The target was a DUF3077 domain-containing protein from Pseudomonas, possibly a single domain of it: MGNEIPADHGQLGWTVGACTFMEGATKGTRLFRVEPGNCANHAMEQASVLLDSARRASFIGVMDNEPVLVWASHYLSDMAKALMDDAHMGILKKV

The starting binder was a nanobody (VHH) of 113 residues: QVQLQESGGGLVQAGGSLRLSCAASGNISSFYIMGWYRQAPGKEREFVAAINSSGNADYADSVKGRFTISRDNAKNTVYLQMNSLKPEDTAVYYCASSLKRYWGQGTQVTVSS

A model of the two together, with the target as the first chain:
Amino acid sequence: MGNEIPADHGQLGWTVGACTFMEGATKGTRLFRVEPGNCANHAMEQASVLLDSARRASFIGVMDNEPVLVWASHYLSDMAKALMDDAHMGILKKV
Amino acid sequence: QVQLQESGGGLVQAGGSLRLSCAASGNISSFYIMGWYRQAPGKEREFVAAINSSGNADYADSVKGRFTISRDNAKNTVYLQMNSLKPEDTAVYYCASSLKRYWGQGTQVTVSS
């Protein structure tokens, strides 16, 4: 394979740093924010991994009567949603 | 099928305010992110603001601090509060959703000096 094709030809956009997750102490606040400037494709891939983990945790948590795994599913899905939405905002921003 | 209808545009003097609304048919929670875009005569359409279902928002640099996007999921409606308006804000404003797959027909905003 020769020299790279221009890096941005298939680039959908970047995370914008607008989305937050994990409930803070004050109502309406959050503990974490998606870091801006990450490739949207990579962010969406990671969000898919987090959702697969959340799906498995919820299934095992219910089937094996392990409430801690149901809580893990909640946290993982919150994280995955924030990441996915932040990547989508980056896509929408790129004209 | 999703339909978007903008309203609230009009003529306003520089320094004034307007509030745009975008009413969506269907369950607005099926849209991860809603956005506002604008197009001035002879210019390309540009991004203005976006908001997710949880209320997290992002803005174009040109409107940061002056415009606020918000949503009311119970009413299937997204809002754009536009303060400190400038003549360069004159444009047709469009509401969009689903990775820009669905668009409204637009509402005219004219800011006179």

The site combined a helical face (target Lys81, Asp85, His88, Met89, Leu92 and Lys93) with loop residues (Val16, Ala18, Cys19, Thr20 and Val95). Numbering runs sequentially along each chain and follows no antibody scheme. All structures and effects on binding here are a model's predictions, and none was measured.

At the start, binder Ile33 in CDR1 lay against target Asp85, His88, Met89 and Leu92. In CDR2, Asn52 hydrogen-bonded to target Asp85 and Ser53 to Lys81, Asn56 rested on Ala18 and Cys19, and Asp58 formed a salt bridge with Lys93. Framework Tyr37 and Phe47 and CDR3 Lys100 met the target's C-terminal end. Every substitution below was in the binder, and each mutant was made from the running best and compared with it.

## Mutant 1: positions 53, 57, 100 and 101

Ser53Arg, Ala57Thr, Lys100Arg and Arg101Lys together made predicted affinity fall sharply, and the starting design stayed the running best. The model could not place the mutant reliably. Ser53 had hydrogen-bonded to target Lys81, so arginine there may have introduced charge repulsion, but the substitutions could not be judged separately.

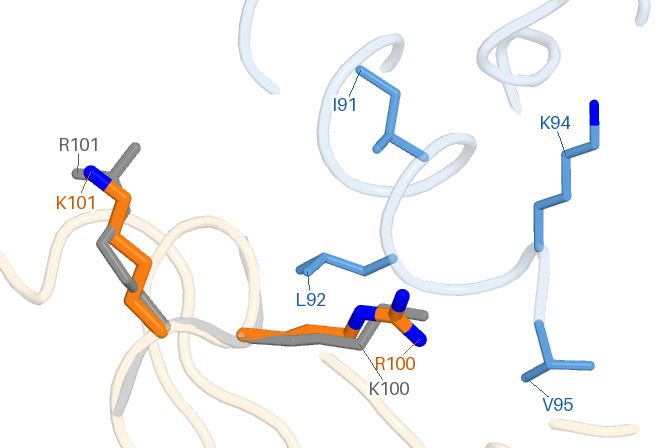
Lys100Arg and Arg101Lys, laid onto the earlier design's pose near target Ile91, Leu92, Lys94 and Val95, with old side chains gray, new ones orange and target residues blue. Here and below, any dashes link polar atoms that lie close in one sampled model; the text counts only contacts that most of the models share.

## Mutant 2: position 32

With Tyr32Asn in CDR1, the modelled interface improved, and this mutant became the running best. Tyrosine had only grazed target Asp85 and His88, whereas asparagine hydrogen-bonded to Lys81 and Asp85. Its short amide can both accept and donate hydrogen bonds, which probably suited these neighbouring opposite charges.

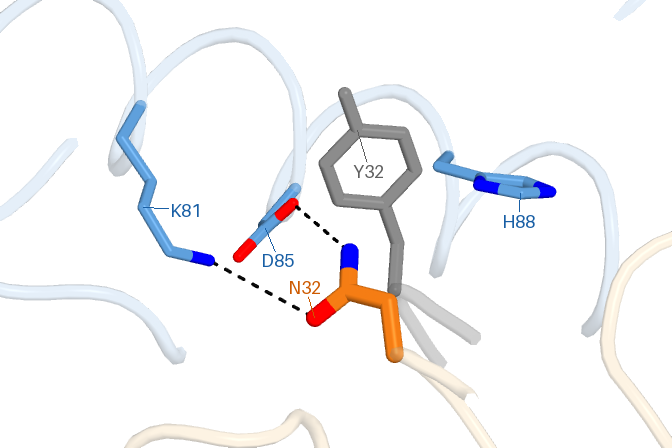
Tyr32Asn beside target Lys81, Asp85 and His88.

## Mutant 3: positions 32, 33, 53 and 98

The mutant carrying Asn32Ala, Ile33Thr, Ser53His and Ser98Pro was expected to be a much weaker binder and was dropped. No dependable complex emerged. Alanine could not supply Asn32's side-chain bonds to target Lys81 and Asp85, and threonine offered less nonpolar surface than Ile33. Either could have contributed, as could the other substitutions.

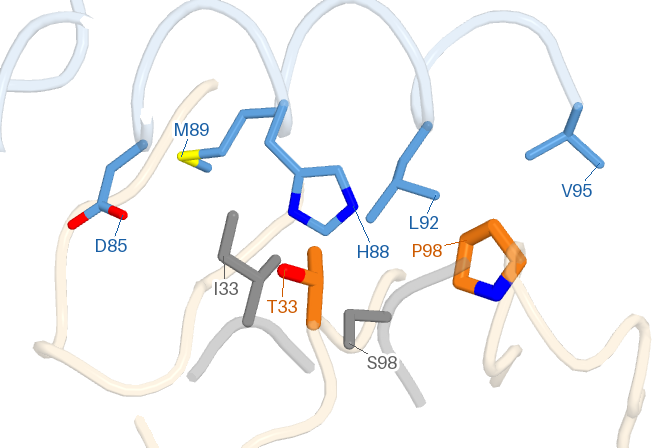
Ile33Thr and Ser98Pro with target Asp85, His88, Met89, Leu92 and Val95.

## Mutant 4: position 50

Predicted affinity rose with Ala50Leu in CDR2, which was carried forward. Alanine had scarcely reached target Met89, while leucine nestled against both Met89 and Leu92. Filling this hydrophobic space apparently outweighed the loss of binder Tyr59's backbone hydrogen bond to target Lys93 and binder Leu99's contact with His88.

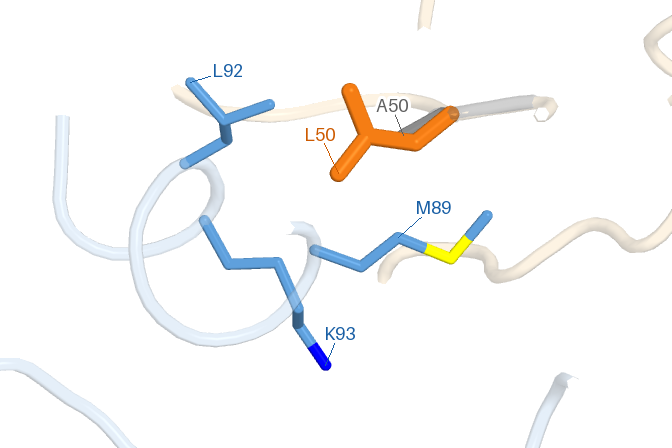
Ala50Leu next to target Met89, Leu92 and Lys93.

## Mutant 5: positions 32, 33, 52 and 56

Under Asn32Gln, Ile33Thr, Asn52Trp and Asn56Arg, the modelled interface deteriorated severely, so the running best stood. The binder's position became uncertain. Asn32 and Asn52 had both hydrogen-bonded to target Asp85, and larger replacements may have disrupted that arrangement, although no substitution was isolated.

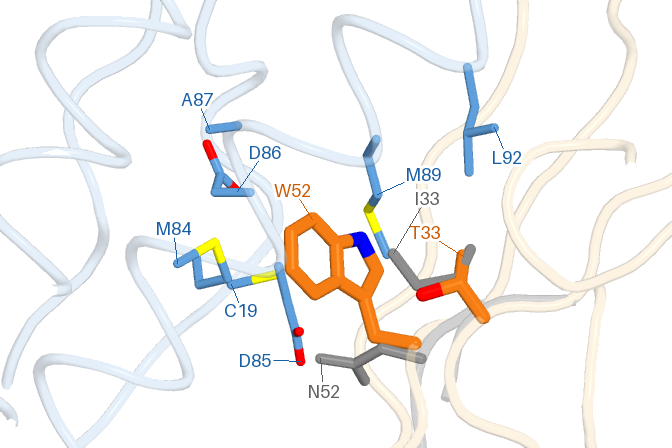
Ile33Thr and Asn52Trp, laid onto the earlier design's pose near target Cys19, Asp85, Met89 and Leu92.

## Mutant 6: position 53

Ser53Asn in CDR2 left predicted affinity essentially unchanged and was not kept. Asparagine preserved serine's hydrogen bond to target Lys81, while binder Asn52 lost some packing against Asp85. Either small, neutral, polar side chain seemed adequate for the lysine.

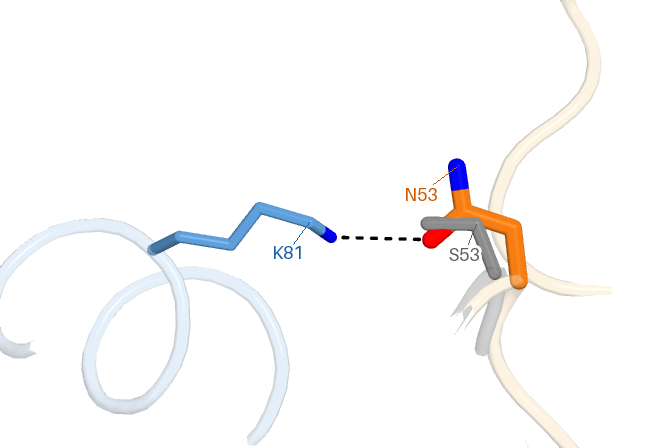
Ser53Asn beside target Lys81.

## Mutant 7: positions 53, 56, 57 and 58

Combining Ser53Ala, Asn56Leu, Ala57Val and Asp58Ser produced what was expected to be a far weaker binder, and it was set aside. The model settled on no trustworthy arrangement. These CDR2 substitutions removed the hydroxyl that had met target Lys81, the amide beside Ala18 and Cys19, and the charge paired with Lys93, leaving the individual costs unknown.

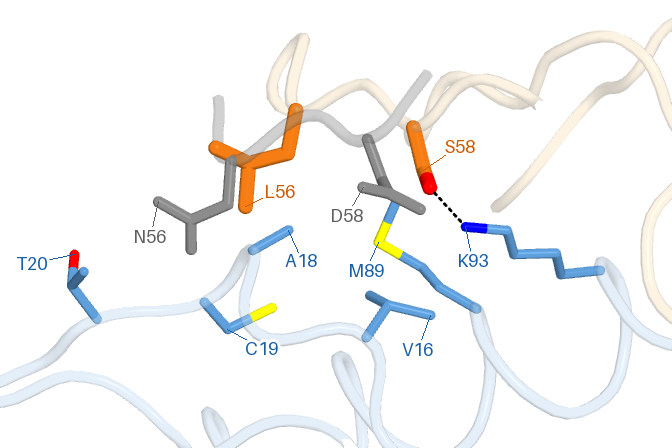
Asn56Leu and Asp58Ser with target Val16, Ala18, Cys19, Thr20, Met89 and Lys93.

## Mutant 8: position 50

Leu50Glu sent predicted affinity steeply down, and leucine stayed. Glutamate still lay against target Met89 but gave up Leu92, and binder Asn52 lost its contact with Met89. The likely problem was a carboxylate on a hydrophobic patch, where it would shed water without a compensating partner. It formed no salt bridge with nearby target Lys93.

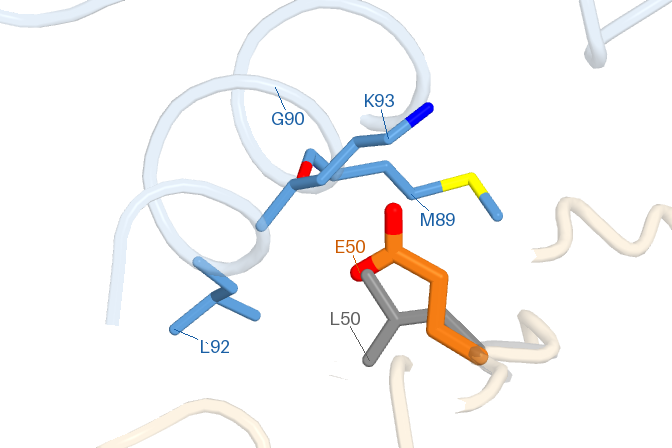
Leu50Glu among target Met89, Gly90, Leu92 and Lys93.

## Mutant 9: positions 50, 52, 53 and 56

The modelled interface deteriorated greatly with Leu50Trp, Asn52Leu, Ser53Asn and Asn56Gln, and none was adopted from this mutant. Its docking was too uncertain to interpret. Tryptophan may have crowded target Met89 and Leu92, and leucine could not reproduce Asn52's side-chain bond to Asp85. Ser53Asn had been harmless alone, making it a less likely cause.

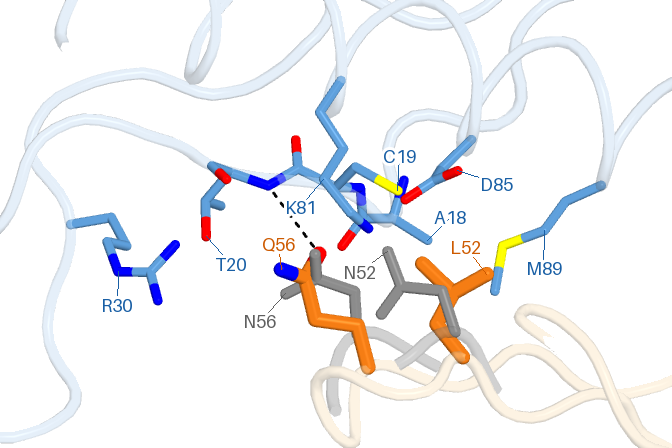
Asn56Gln and Asn52Leu with target Ala18, Cys19, Thr20, Asp85 and Met89.

## Mutant 10: positions 31, 51, 53 and 101

With Phe31Ile, Ile51Leu, Ser53Asn and Arg101Lys, the mutant was expected to be a stronger binder and became the running best. The contacts did not explain why. Positions 31 and 101 had no stable contact before or after, position 51 still only brushed target Met89, and position 53 kept its bond to Lys81. Binder Ile33 even lost its packing against Asp85. The gain belonged to the set as a whole.

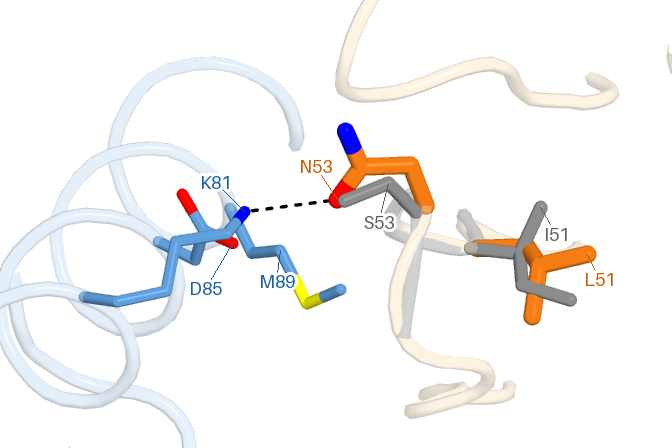
Ser53Asn and Ile51Leu near target Lys81, Asp85 and Met89.

## Mutant 11: position 32

Predicted affinity fell a long way with Asn32Leu, which was discarded. The hydrogen bonds to target Lys81 and Asp85 vanished, leaving only a faint contact with Asp85, and binder Leu50 lost a contact it had acquired with Lys93. Leucine is close to asparagine in shape, so the amide's polarity was probably what mattered.

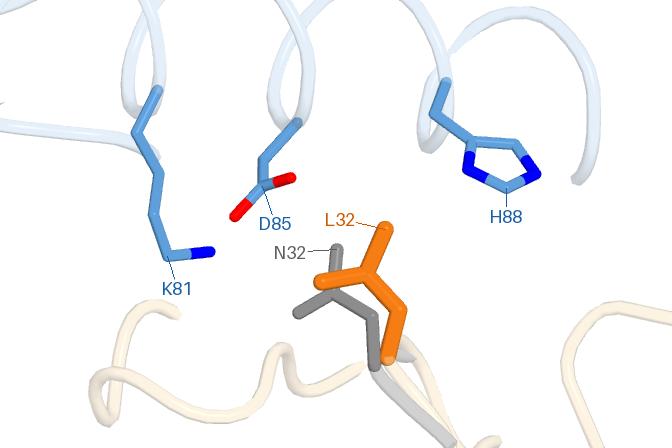
Asn32Leu beside target Lys81, Asp85 and His88.

## Mutant 12: position 98

Ser98Trp in CDR3 made the modelled interface deteriorate, and serine was retained. Serine had only skimmed target His88 and Leu92. Tryptophan packed against His88, but binder Asn56 lost a hydrogen bond that it made to target Thr20 in the running best. The bulk may have nudged the binder out of position.

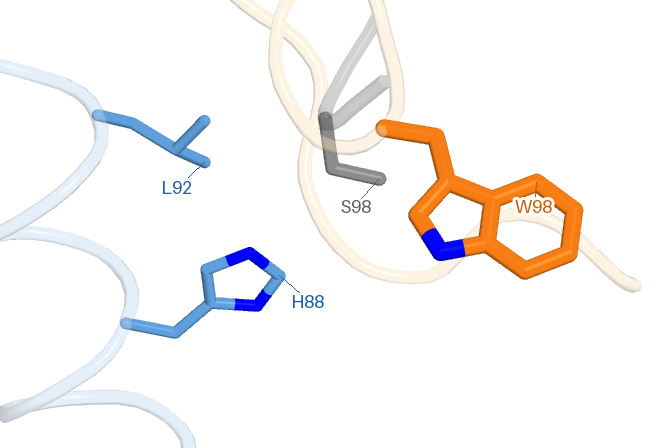
Ser98Trp with target His88 and Leu92.

## Mutant 13: position 33

Ile33Tyr in CDR1 was expected to give a much weaker binder and was not carried forward. Isoleucine had rested on target His88 and Leu92. Tyrosine kept those contacts, extended to Asp85 and Met89, and hydrogen-bonded to Asp85 and His88. However, binder Asn32 lost its bond to target Lys81, Arg45 left Val95, and Leu50 left Lys93. The larger ring seemed to gain local contacts at the expense of the overall fit.

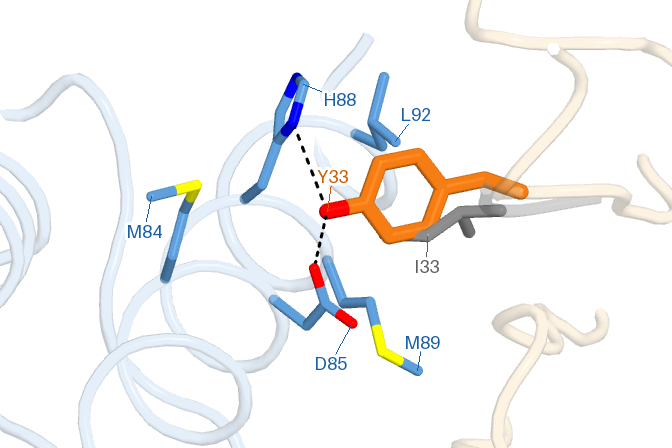
Ile33Tyr among target Met84, Asp85, His88, Met89 and Leu92.

## Mutant 14: positions 50, 53, 98 and 100

Leu50Tyr, Asn53Arg, Ser98Leu and Lys100Asp brought a large fall in predicted affinity, leaving the running best in place. No binding mode could be assigned with confidence. Tyrosine may have been too large for Leu50's place against target Met89, Leu92 and Lys93, and arginine again replaced a partner of Lys81 with a like charge. Neither explanation was tested alone.

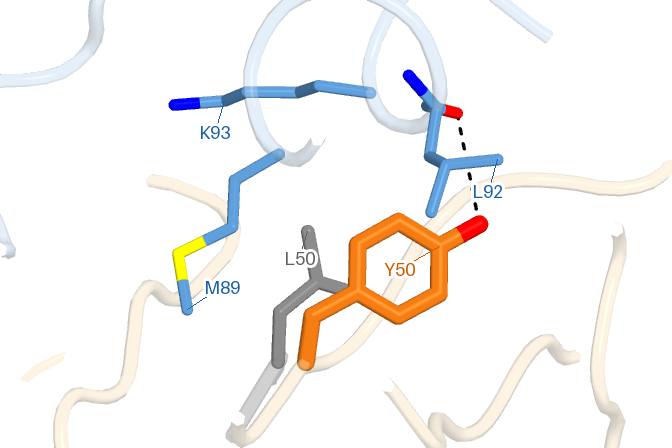
Leu50Tyr next to target Met89, Leu92 and Lys93.

## Mutant 15: position 58

With Asp58Phe in CDR2, the modelled interface was about as good as before, and aspartate stayed. Phenylalanine kept the packing against target Val16 and Ala18 but gave up the salt bridge with Lys93. Either that bridge contributed little, or the ring's hydrophobic contact made up for it.

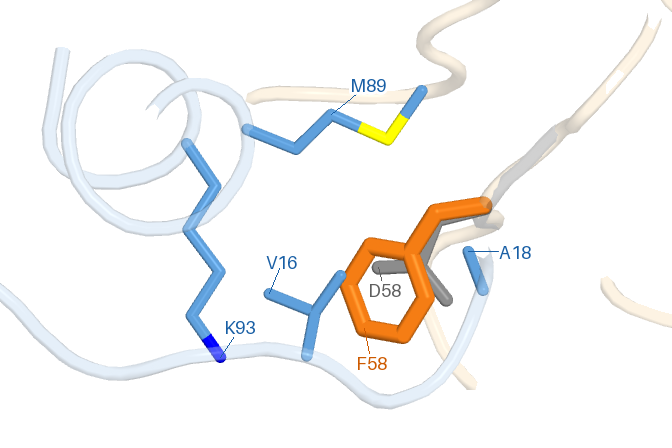
Asp58Phe with target Val16, Ala18, Met89 and Lys93.

## Mutant 16: positions 51, 56, 98 and 100

The combination of Leu51Phe, Asn56Tyr, Ser98Tyr and Lys100Trp was expected to be a far weaker binder and was abandoned. The model gave no reliable placement. Of the replaced residues, only Asn56 had been firmly engaged, with target Ala18, Cys19 and Thr20. The added aromatic bulk may have been hard to accommodate, but no single ring could be blamed.

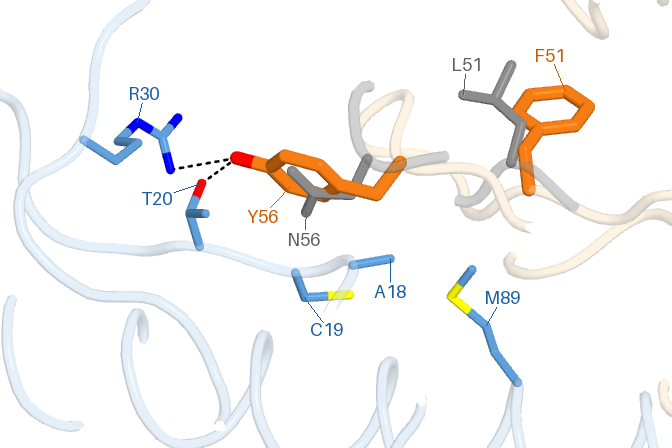
Asn56Tyr and Leu51Phe near target Ala18, Cys19, Thr20, Arg30 and Met89.

## Mutant 17: positions 50, 54, 58 and 100

Predicted affinity fell with Leu50Ala, Ser54Thr, Asp58Ser and Lys100Pro, so the running best was retained. Ala50 only grazed target Met89, and Ser58 exchanged Val16, Ala18 and Lys93 for Met89. Position 54 remained marginal and position 100 unengaged.

Binder Tyr59 and Asp61 now bonded to target Lys93, and Phe47 reached Leu92, but Tyr37, Arg45 and Asn56 lost interactions with Leu92, Val95 and Thr20, respectively. The decline was consistent with leucine's earlier advantage at position 50, though the other substitutions may have shared in it.

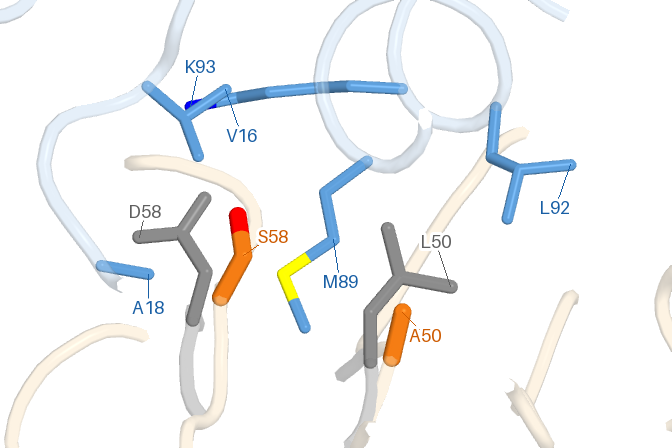
Asp58Ser and Leu50Ala with target Val16, Ala18, Met89, Leu92 and Lys93.

## Mutant 18: position 98

The modelled interface deteriorated with Ser98Arg, which was not kept. Serine's light touch on target His88 and Leu92 gave way to no stable contact, and binder Asn56 again lost its bond to Thr20. Since tryptophan and arginine differ so much chemically, their shared bulk was a plausible cause.

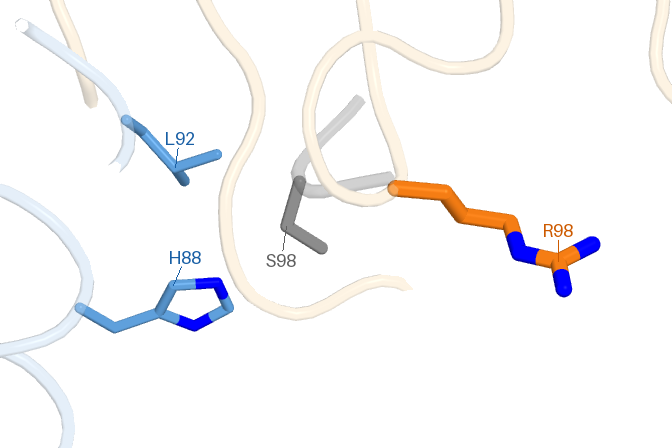
Ser98Arg near target His88 and Leu92.

## The final design

Mutant 10 was the overall best, carrying Phe31Ile, Tyr32Asn, Ala50Leu, Ile51Leu, Ser53Asn and Arg101Lys. Its interface was modelled with confidence, and it was expected to be a much stronger binder than the starting design.

Its sequence was: QVQLQESGGGLVQAGGSLRLSCAASGNISSINIMGWYRQAPGKEREFVALLNNSGNADYADSVKGRFTISRDNAKNTVYLQMNSLKPEDTAVYYCASSLKKYWGQGTQVTVSS

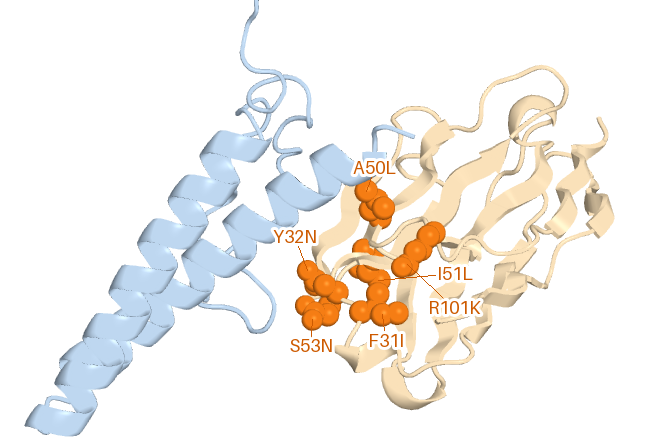
The whole final complex, with the target pale blue, the binder pale orange and the side chains that differ from the start as orange spheres.

## What this target wants from a binder

The predictions favored small, neutral, polar side chains facing target Lys81 and Asp85. The best evidence was for binder Asn32, which bridged both and outperformed tyrosine and leucine. Asn52 also bonded to Asp85, and either serine or asparagine at position 53 served Lys81.

Against target His88, Met89 and Leu92, they favored medium-sized aliphatic residues: binder Ile33 and Leu50. At position 50, alanine appeared too small and glutamate too polar, while tyrosine at position 33 seemed too large.

Around the edge, binder Asn56 met target Ala18, Cys19 and Thr20, and position 58 accepted aspartate or phenylalanine against Val16 and Ala18. Framework Tyr37, Arg45 and Phe47 contacted target Leu92, Lys93 and Val95 between them, but were never varied.

The predictions argued against losing the amide at position 32, placing an acid at 50, or adding bulk at 33 or 98. They also discouraged replacing several established contact residues at once, and added local contacts did not pay off when interactions elsewhere were lost.